# Editing a minibinder against the synaptotagmin-10 C2 domain

The target is the C2 domain of human synaptotagmin-10.

Target sequence: ICGKLNFTLQYDYENELLVVKIIKALDLPAKDFTGTSDPYVKMYLLPDRKKKFQTRVHRKTLNPLFDETFQFPVAYDQLSNRKLHFSVYDFDRFSRHDMIGEVILDNLFEVSDLSREATVWK

Starting binder: NAQVRRLIRIHINFLRLLARKPRSSAAEKRRARRALLRMYRRFMRRYAASSGSSSSSSSLRRVKRRVIRAMRREVRRLGNDFLLDVIDELDAQ

Backbone model:
């Protein structure tokens, strides 16, 4: 377990968009010796891996407040075939970014305005 | 069975989504009608395909009746006369 991710899911049926708001993350693990991290969230609506979104990087925090919204074009009837994948990374300017963990969501046809909290797993 | 319960739940969730937005114009109503009809046809087609080799036409008609009944009940609960008319149109097909 590598913390929690808080987000909302809404569906815009007129524009056929899955609207994802990444609100914040909580209790992310720190780098081994720095005591902090520079987190960001990358996301896909699987199985499509070409359309991807990424939050801004938040510096030196284990509890980032993102408050960013992203829109995935998808027909409502196709949501049962899709999975929402969140990857939480620790940014590093000079090397490969370490993945802190991920969240995978199915059952997307039950979208609501209510915020959700998911456990981040490595 | 679990597939039919899931099918009903998807339709109910979509009805609640449609009912959330008030509609004052004919254009908005036409868009909502198209969305509901499209969603229904697509989900029923997908259900039939996933159960096709093991399902009879009478079994699919029973599932259709269950889905329509559930949708009608929910729209009556929500008090949405426009969507009720659309469901009645579906039922007549």
């Amino acid at each position: 377990i590598c913390g929690k991710l808080n987000f909302t899911l809404q569906y815009d049926y007129e524009n056929e968009l899955l609207v994802v708001k990444i609100i914040k993350a909580l209790d992310l693990p720190a780098k081994d010796f720095t005591g902090t991290s520079d987190p960001y969230v990358k996301m896909y609506l699987l199985p499509d891996r070409k359309k991807k979104f990424q939050t801004r990087v938040h510096r030196k925090t284990l509890n980032p407040l993102f408050d960013e919204t992203f829109q995935f074009p998808v027909a409502y009837d196709q949501l049962s075939n899709r999975k929402l994948h969140f990857s939480v990374y620790d940014f590093d300017r000079f090397s490969r970014h370490d993945m802190i963990g991920e969240v995978i969501l199915d059952n997307l046809f039950e979208v609501s305005d209510l915020s959700r909290e998911a456990t981040v797993w490595k | 069975n679990a597939q039919v319960r899931r099918l009903i739940r998807i339709h109910i969730n979509f009805l609640r989504l449609l009912a959330r937005k008030p509609r004052s114009s004919a254009a908005e109503k036409r868009r909502a009608r198209r969305a509901l009809l499209r969603m229904y046809r697509r989900f029923m087609r997908r259900y039939a395909a996933s159960s096709g080799s093991s399902s009879s036409s009478s079994s699919l008609r029973r599932v259709k009746r269950r889905v329509i009944r559930a949708m009608r009940r929910e729209v009556r609960r929500l008090g949405n006369d426009f969507l009720l008319d659309v469901i009645d149109e579906l039922d007549a097909q």

Nothing here is measured in a lab: every structure and every outcome is a computer prediction.

## 1. N13R and M39Q

Problem: The binder's N13, in helix 1, grazes target Y76, F109 and E110, while its M39, in helix 2, grazes Y76. What do N13R and M39Q do?

Solution: Predicted affinity is about unchanged, and the starting binder remains the working design. The mutant cannot be placed reliably on the target, so its contacts are unknown.

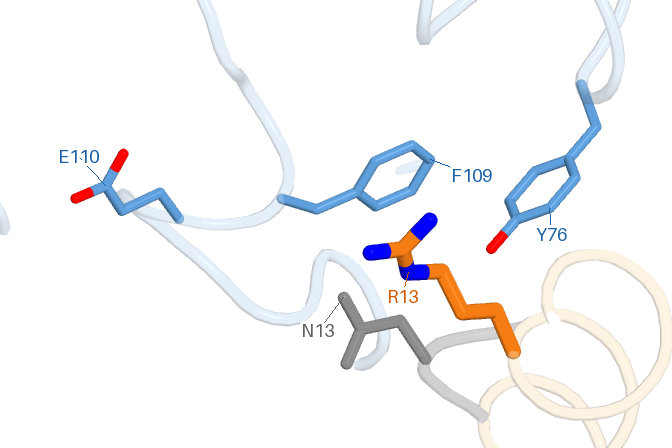
N13R with target Y76, F109 and E110, showing the old side chain in gray, the new in orange and target residues in blue. Throughout, dashed lines are the polar contacts of just the one model drawn; the text goes by what most predictions agree on, which may be fewer bonds.

## 2. F14Y, R23N and R42K

Problem: Binder F14 rests on target Y13 and Y76, R23 hydrogen-bonds to target Y13, and R42 forms a salt bridge with target D77. What follows from F14Y, R23N and R42K?

Solution: Predicted affinity decreases, and the edits are dropped. With the placement uncertain, any of them could be responsible.

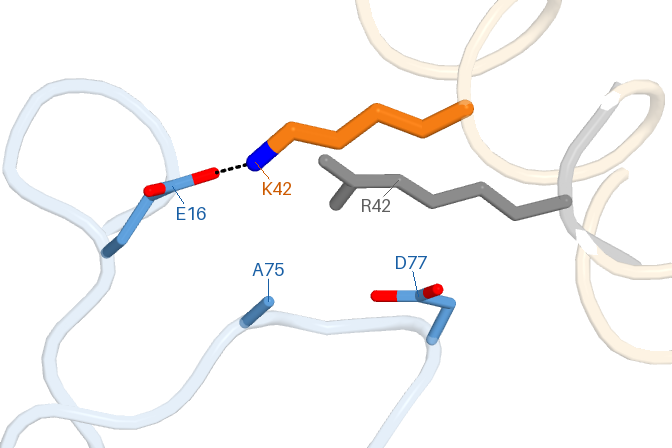
R42K with target E16, A75 and D77.

## 3. R6N, R23L and R46Q

Problem: Binder R6 brushes target S80 and F109. Binder R23 and R46 hydrogen-bond to the target's Y13 and D77 backbone, respectively. How does a mutant with R6N, R23L and R46Q fare?

Solution: It is expected to bind about as well and is not kept. Its position is unresolved, but these arginines seem dispensable at this stage.

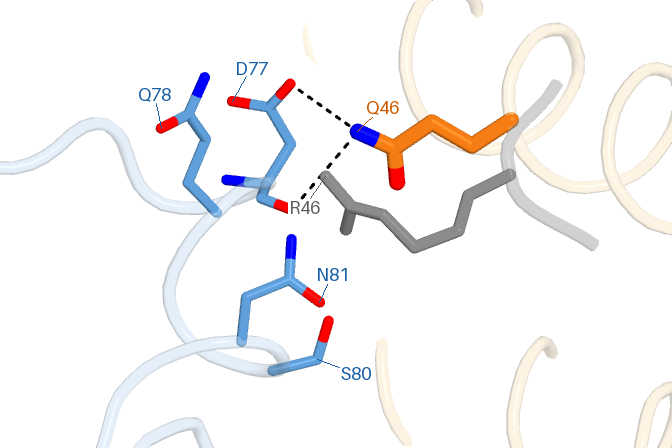
R46Q with target D77, Q78, S80 and N81.

## 4. F14Y and R31K

Problem: Binder F14 lies against target Y13 and Y76, and R31 just reaches target E14. What happens with F14Y and R31K?

Solution: The mutant is expected to be a weaker binder and is discarded. No dependable structure emerges. Both mutants containing F14Y lose ground, hinting that a hydroxyl fits this aromatic patch poorly.

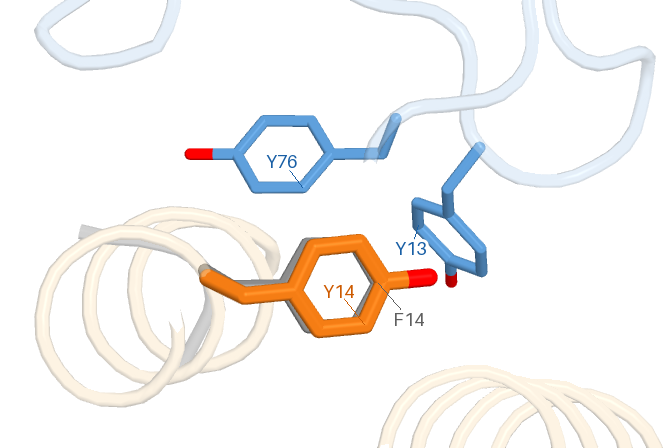
F14Y with target Y13 and Y76.

## 5. F14K and R42H

Problem: F14K replaces the ring touching target Y13 and Y76, and R42H replaces the arginine paired with target D77. What is the effect?

Solution: Predicted affinity decreases, so the working design stands. The new contacts are uncertain, but lysine plausibly loses the aromatic packing, and a mostly neutral histidine would pair less readily with aspartate.

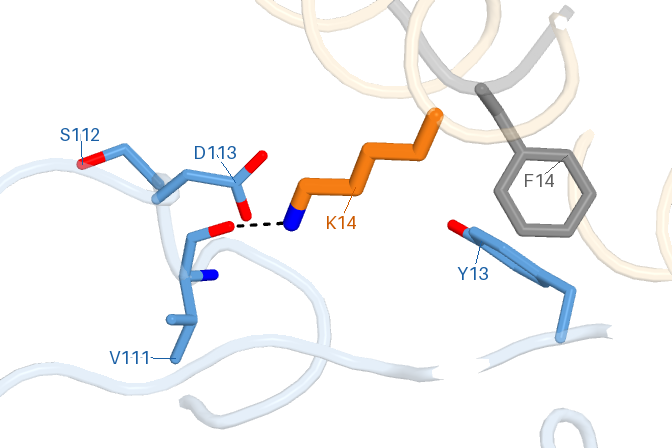
F14K, with the old binder laid onto the new pose, and target Y13, V111, S112 and D113.

## 6. N13R and R31K

Problem: Binder N13 only skims target Y76, F109 and E110, as R31 does target E14. What does combining N13R with R31K do?

Solution: Predicted affinity increases, and this becomes the working design. Binder R13 lies against target F109 and forms a salt bridge with E110, while K31 pairs with target E14. Binder I10, R38 and M39 gain packing on target D77, E16 and Y76, respectively. Charge pairing from both helices probably helps seat the binder, though neither edit is tested alone.

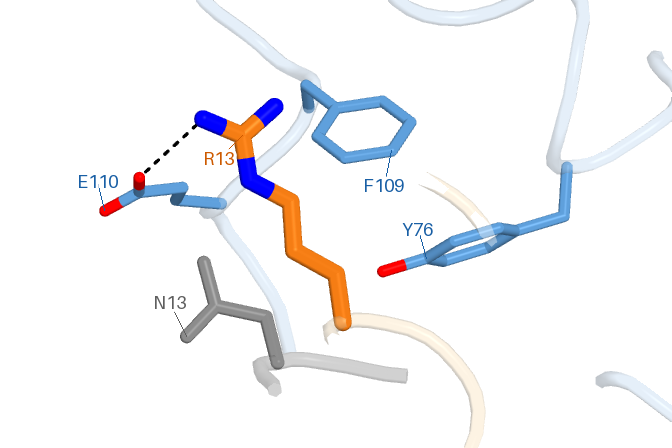
N13R with target Y76, F109 and E110.

## 7. R6Q, K31R and R46Q

Problem: Binder R6 now has no lasting target contact, while K31 and R46 form salt bridges with target E14 and D77. How do R6Q, K31R and R46Q compare?

Solution: Predicted affinity holds about level, and the edits are not adopted. Binder R31 keeps the bridge to target E14, suggesting either positive residue serves. Binder Q46 hardly reaches target D77, a loss perhaps offset by binder R23 engaging target Y13.

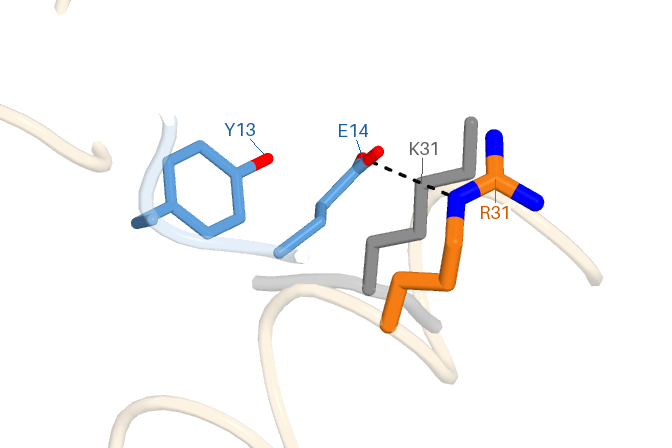
K31R with target Y13 and E14.

## 8. I10F and A35I

Problem: Binder I10 sits against target Y76, D77 and F109, and A35 against target Y13. What comes of enlarging both with I10F and A35I?

Solution: The mutant is expected to be a far weaker binder and is set aside. It has no reliable placement. One or both larger side chains may crowd an already close fit.

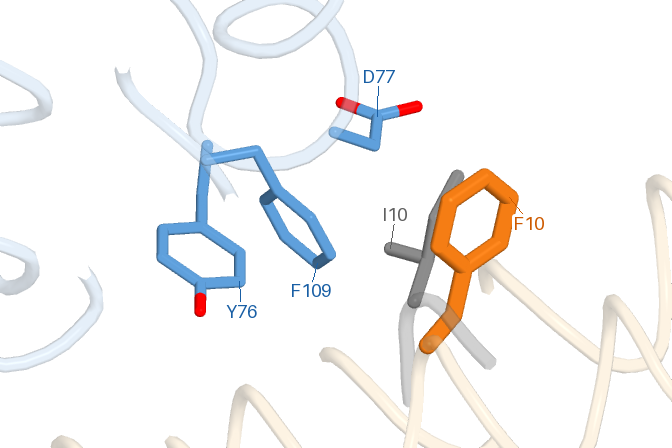
I10F with target Y76, D77 and F109.

## 9. H11Q and S53P

Problem: Neither binder H11, in helix 1, nor S53, in a loop, consistently touches the target. What do H11Q and S53P do?

Solution: Predicted affinity increases, and both edits join the working design. The new residues make no steady target contact either, so contacts do not explain the gain. Proline might stiffen the loop.

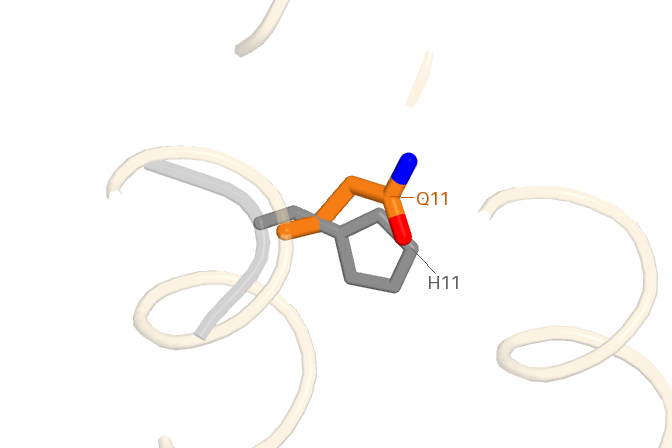
H11Q, with no target residue near enough to draw.

## 10. L7G and M39Q

Problem: Binder L7, in helix 1, has no stable target partner, whereas M39 leans on target Y76. What results from L7G and M39Q?

Solution: Predicted affinity stays about the same, as does the working design, which takes neither edit. Binder Q39 only brushes target E16, Y76 and D77, while binder R20 gains a hydrogen bond to target S115. These changes may balance.

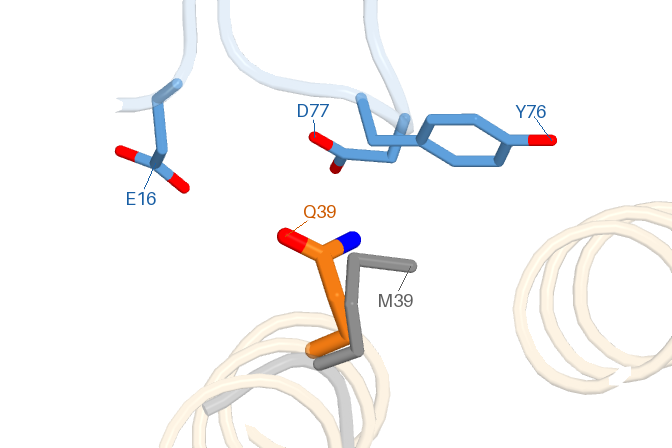
M39Q with target E16, Y76 and D77.

## 11. L7G and D85S

Problem: Like L7, binder D85, in helix 4, makes no persistent target contact. How does a mutant with L7G and D85S fare?

Solution: It is expected to be a stronger binder and becomes the working design. Neither new residue engages the target, although binder M39 gains packing on target D77. The effect is probably indirect, perhaps through the fold or the loss of negative charge.

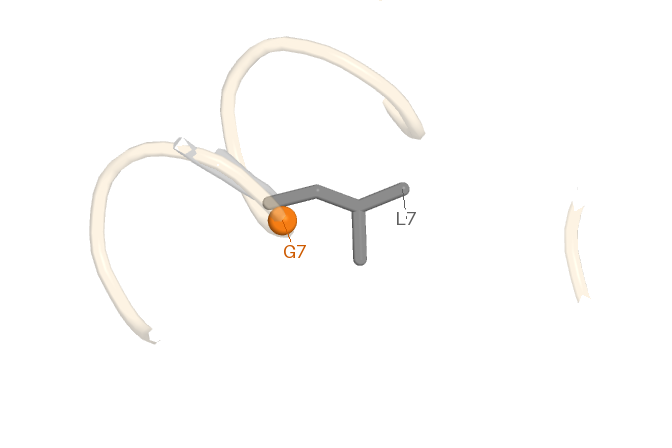
L7G, with no target residue near enough to draw.

## 12. S24D, A32V and M39Q

Problem: The binder's loop residue S24 has no regular target contact. In helix 2, A32 grazes target Y13, and M39 rests on target Y76 and D77. What do S24D, A32V and M39Q bring?

Solution: Predicted affinity increases slightly, and all three are kept. Binder V32 and K31 now press against target Y13, and binder E28 hydrogen-bonds to it. Binder Q39 packs only against target D77, which loses its salt bridge with binder R42. Enclosing the tyrosine may narrowly outweigh the losses.

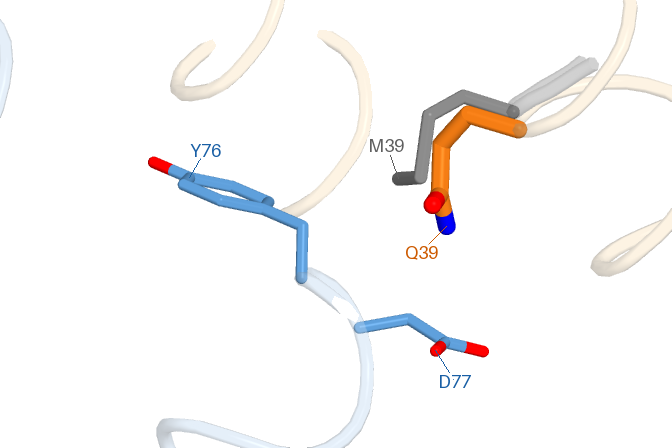
M39Q with target Y76 and D77.

## 13. K21I and K31R

Problem: The binder's loop residue K21 touches target Y13 and hydrogen-bonds to the S115 backbone. Binder K31 touches target Y13 and pairs with E14. What happens with K21I and K31R?

Solution: Predicted affinity decreases, and both lysines stay. Binder I21 still touches target Y13, but its side chain cannot hydrogen-bond. Binder R31 keeps its salt bridge but loses the Y13 packing, which K31 did not yet have at mutant 7. Either loss could matter.

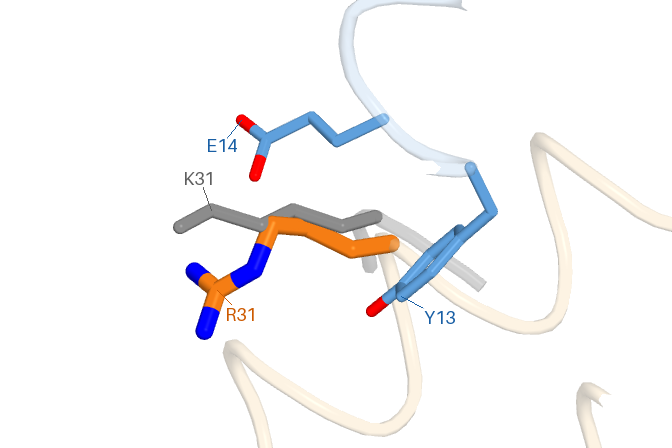
K31R with target Y13 and E14.

## 14. E28M and R46T

Problem: Toward opposite ends of helix 2, binder E28 hydrogen-bonds to target Y13 and R46 pairs with target D77. What follows from E28M and R46T?

Solution: Predicted affinity decreases sharply, and the edits are dropped. The binder sits differently, with M28 grazing target Y76 and T46 lacking a steady partner. Since position 46 tolerates glutamine in earlier mutants, the cause may be the lost E28 bond, threonine's poor fit to a helix, or both.

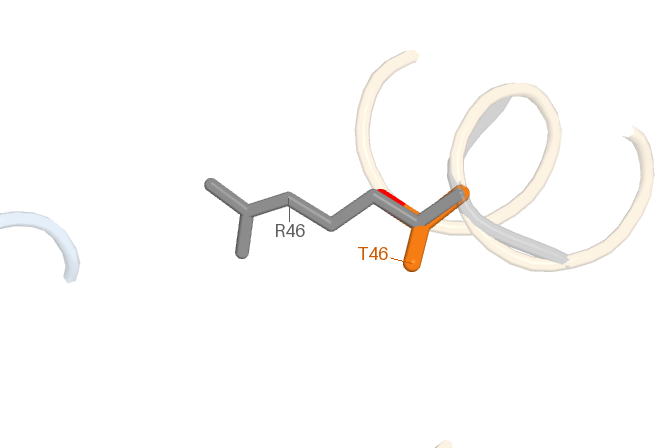
R46T, with the old binder laid onto the new pose and no target residue near enough to draw.

## 15. L17Q and E28K

Problem: Binder L17, in helix 1, nestles against target Y11, Y13 and S115, while E28 hydrogen-bonds to target Y13. What do L17Q and E28K do?

Solution: The mutant is expected to be a much weaker binder and is rejected. Binder Q17 instead hydrogen-bonds to target Y76, S112 and D113. Binder K28 finds no lasting partner, and K31 and V32 lose their packing on target Y13. The new polar contacts apparently cannot replace the cluster around that tyrosine.

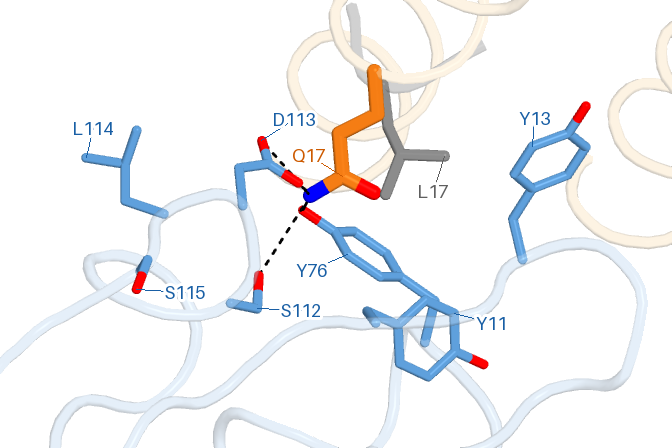
L17Q with target Y11, Y13, Y76, S112, D113, L114 and S115.

## What the target wants

The best design is mutant 12, carrying L7G, H11Q, N13R, S24D, R31K, A32V, M39Q, S53P and D85S. It is expected to be a far stronger binder than the start, with moderate confidence in its modelled interface.

Final binder: NAQVRRGIRIQIRFLRLLARKPRDSAAEKRKVRRALLRQYRRFMRRYAASSGPSSSSSSLRRVKRRVIRAMRREVRRLGNDFLLSVIDELDAQ

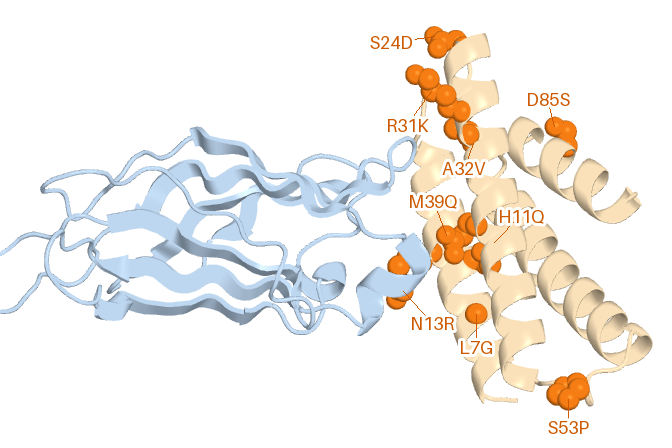
The final complex, with the target in pale blue, the binder in pale orange and side chains that differ from the start as orange spheres.

The predictions favor nonpolar packing on the target's tyrosines. Binder F14, L17, L18, V32 and A35 surround target Y13, joined by K21, K31 and a hydrogen bond from E28. Binder I10, R13 and F14 cover target Y76, with R13 also reaching target F109.

Around this core, they favor positive side chains facing acids: binder K31 at target E14, R38 and R42 at target E16, and the more replaceable R46 at target D77. Binder R20 and K21 supply hydrogen bonds to target S115.

They disfavor mutants with tyrosine or lysine at binder position 14, added bulk at 10 and 35, glutamine at 17, a replacement for E28, or K21I with K31R. Each of these comes from combined edits, so the blame on any single position remains an inference.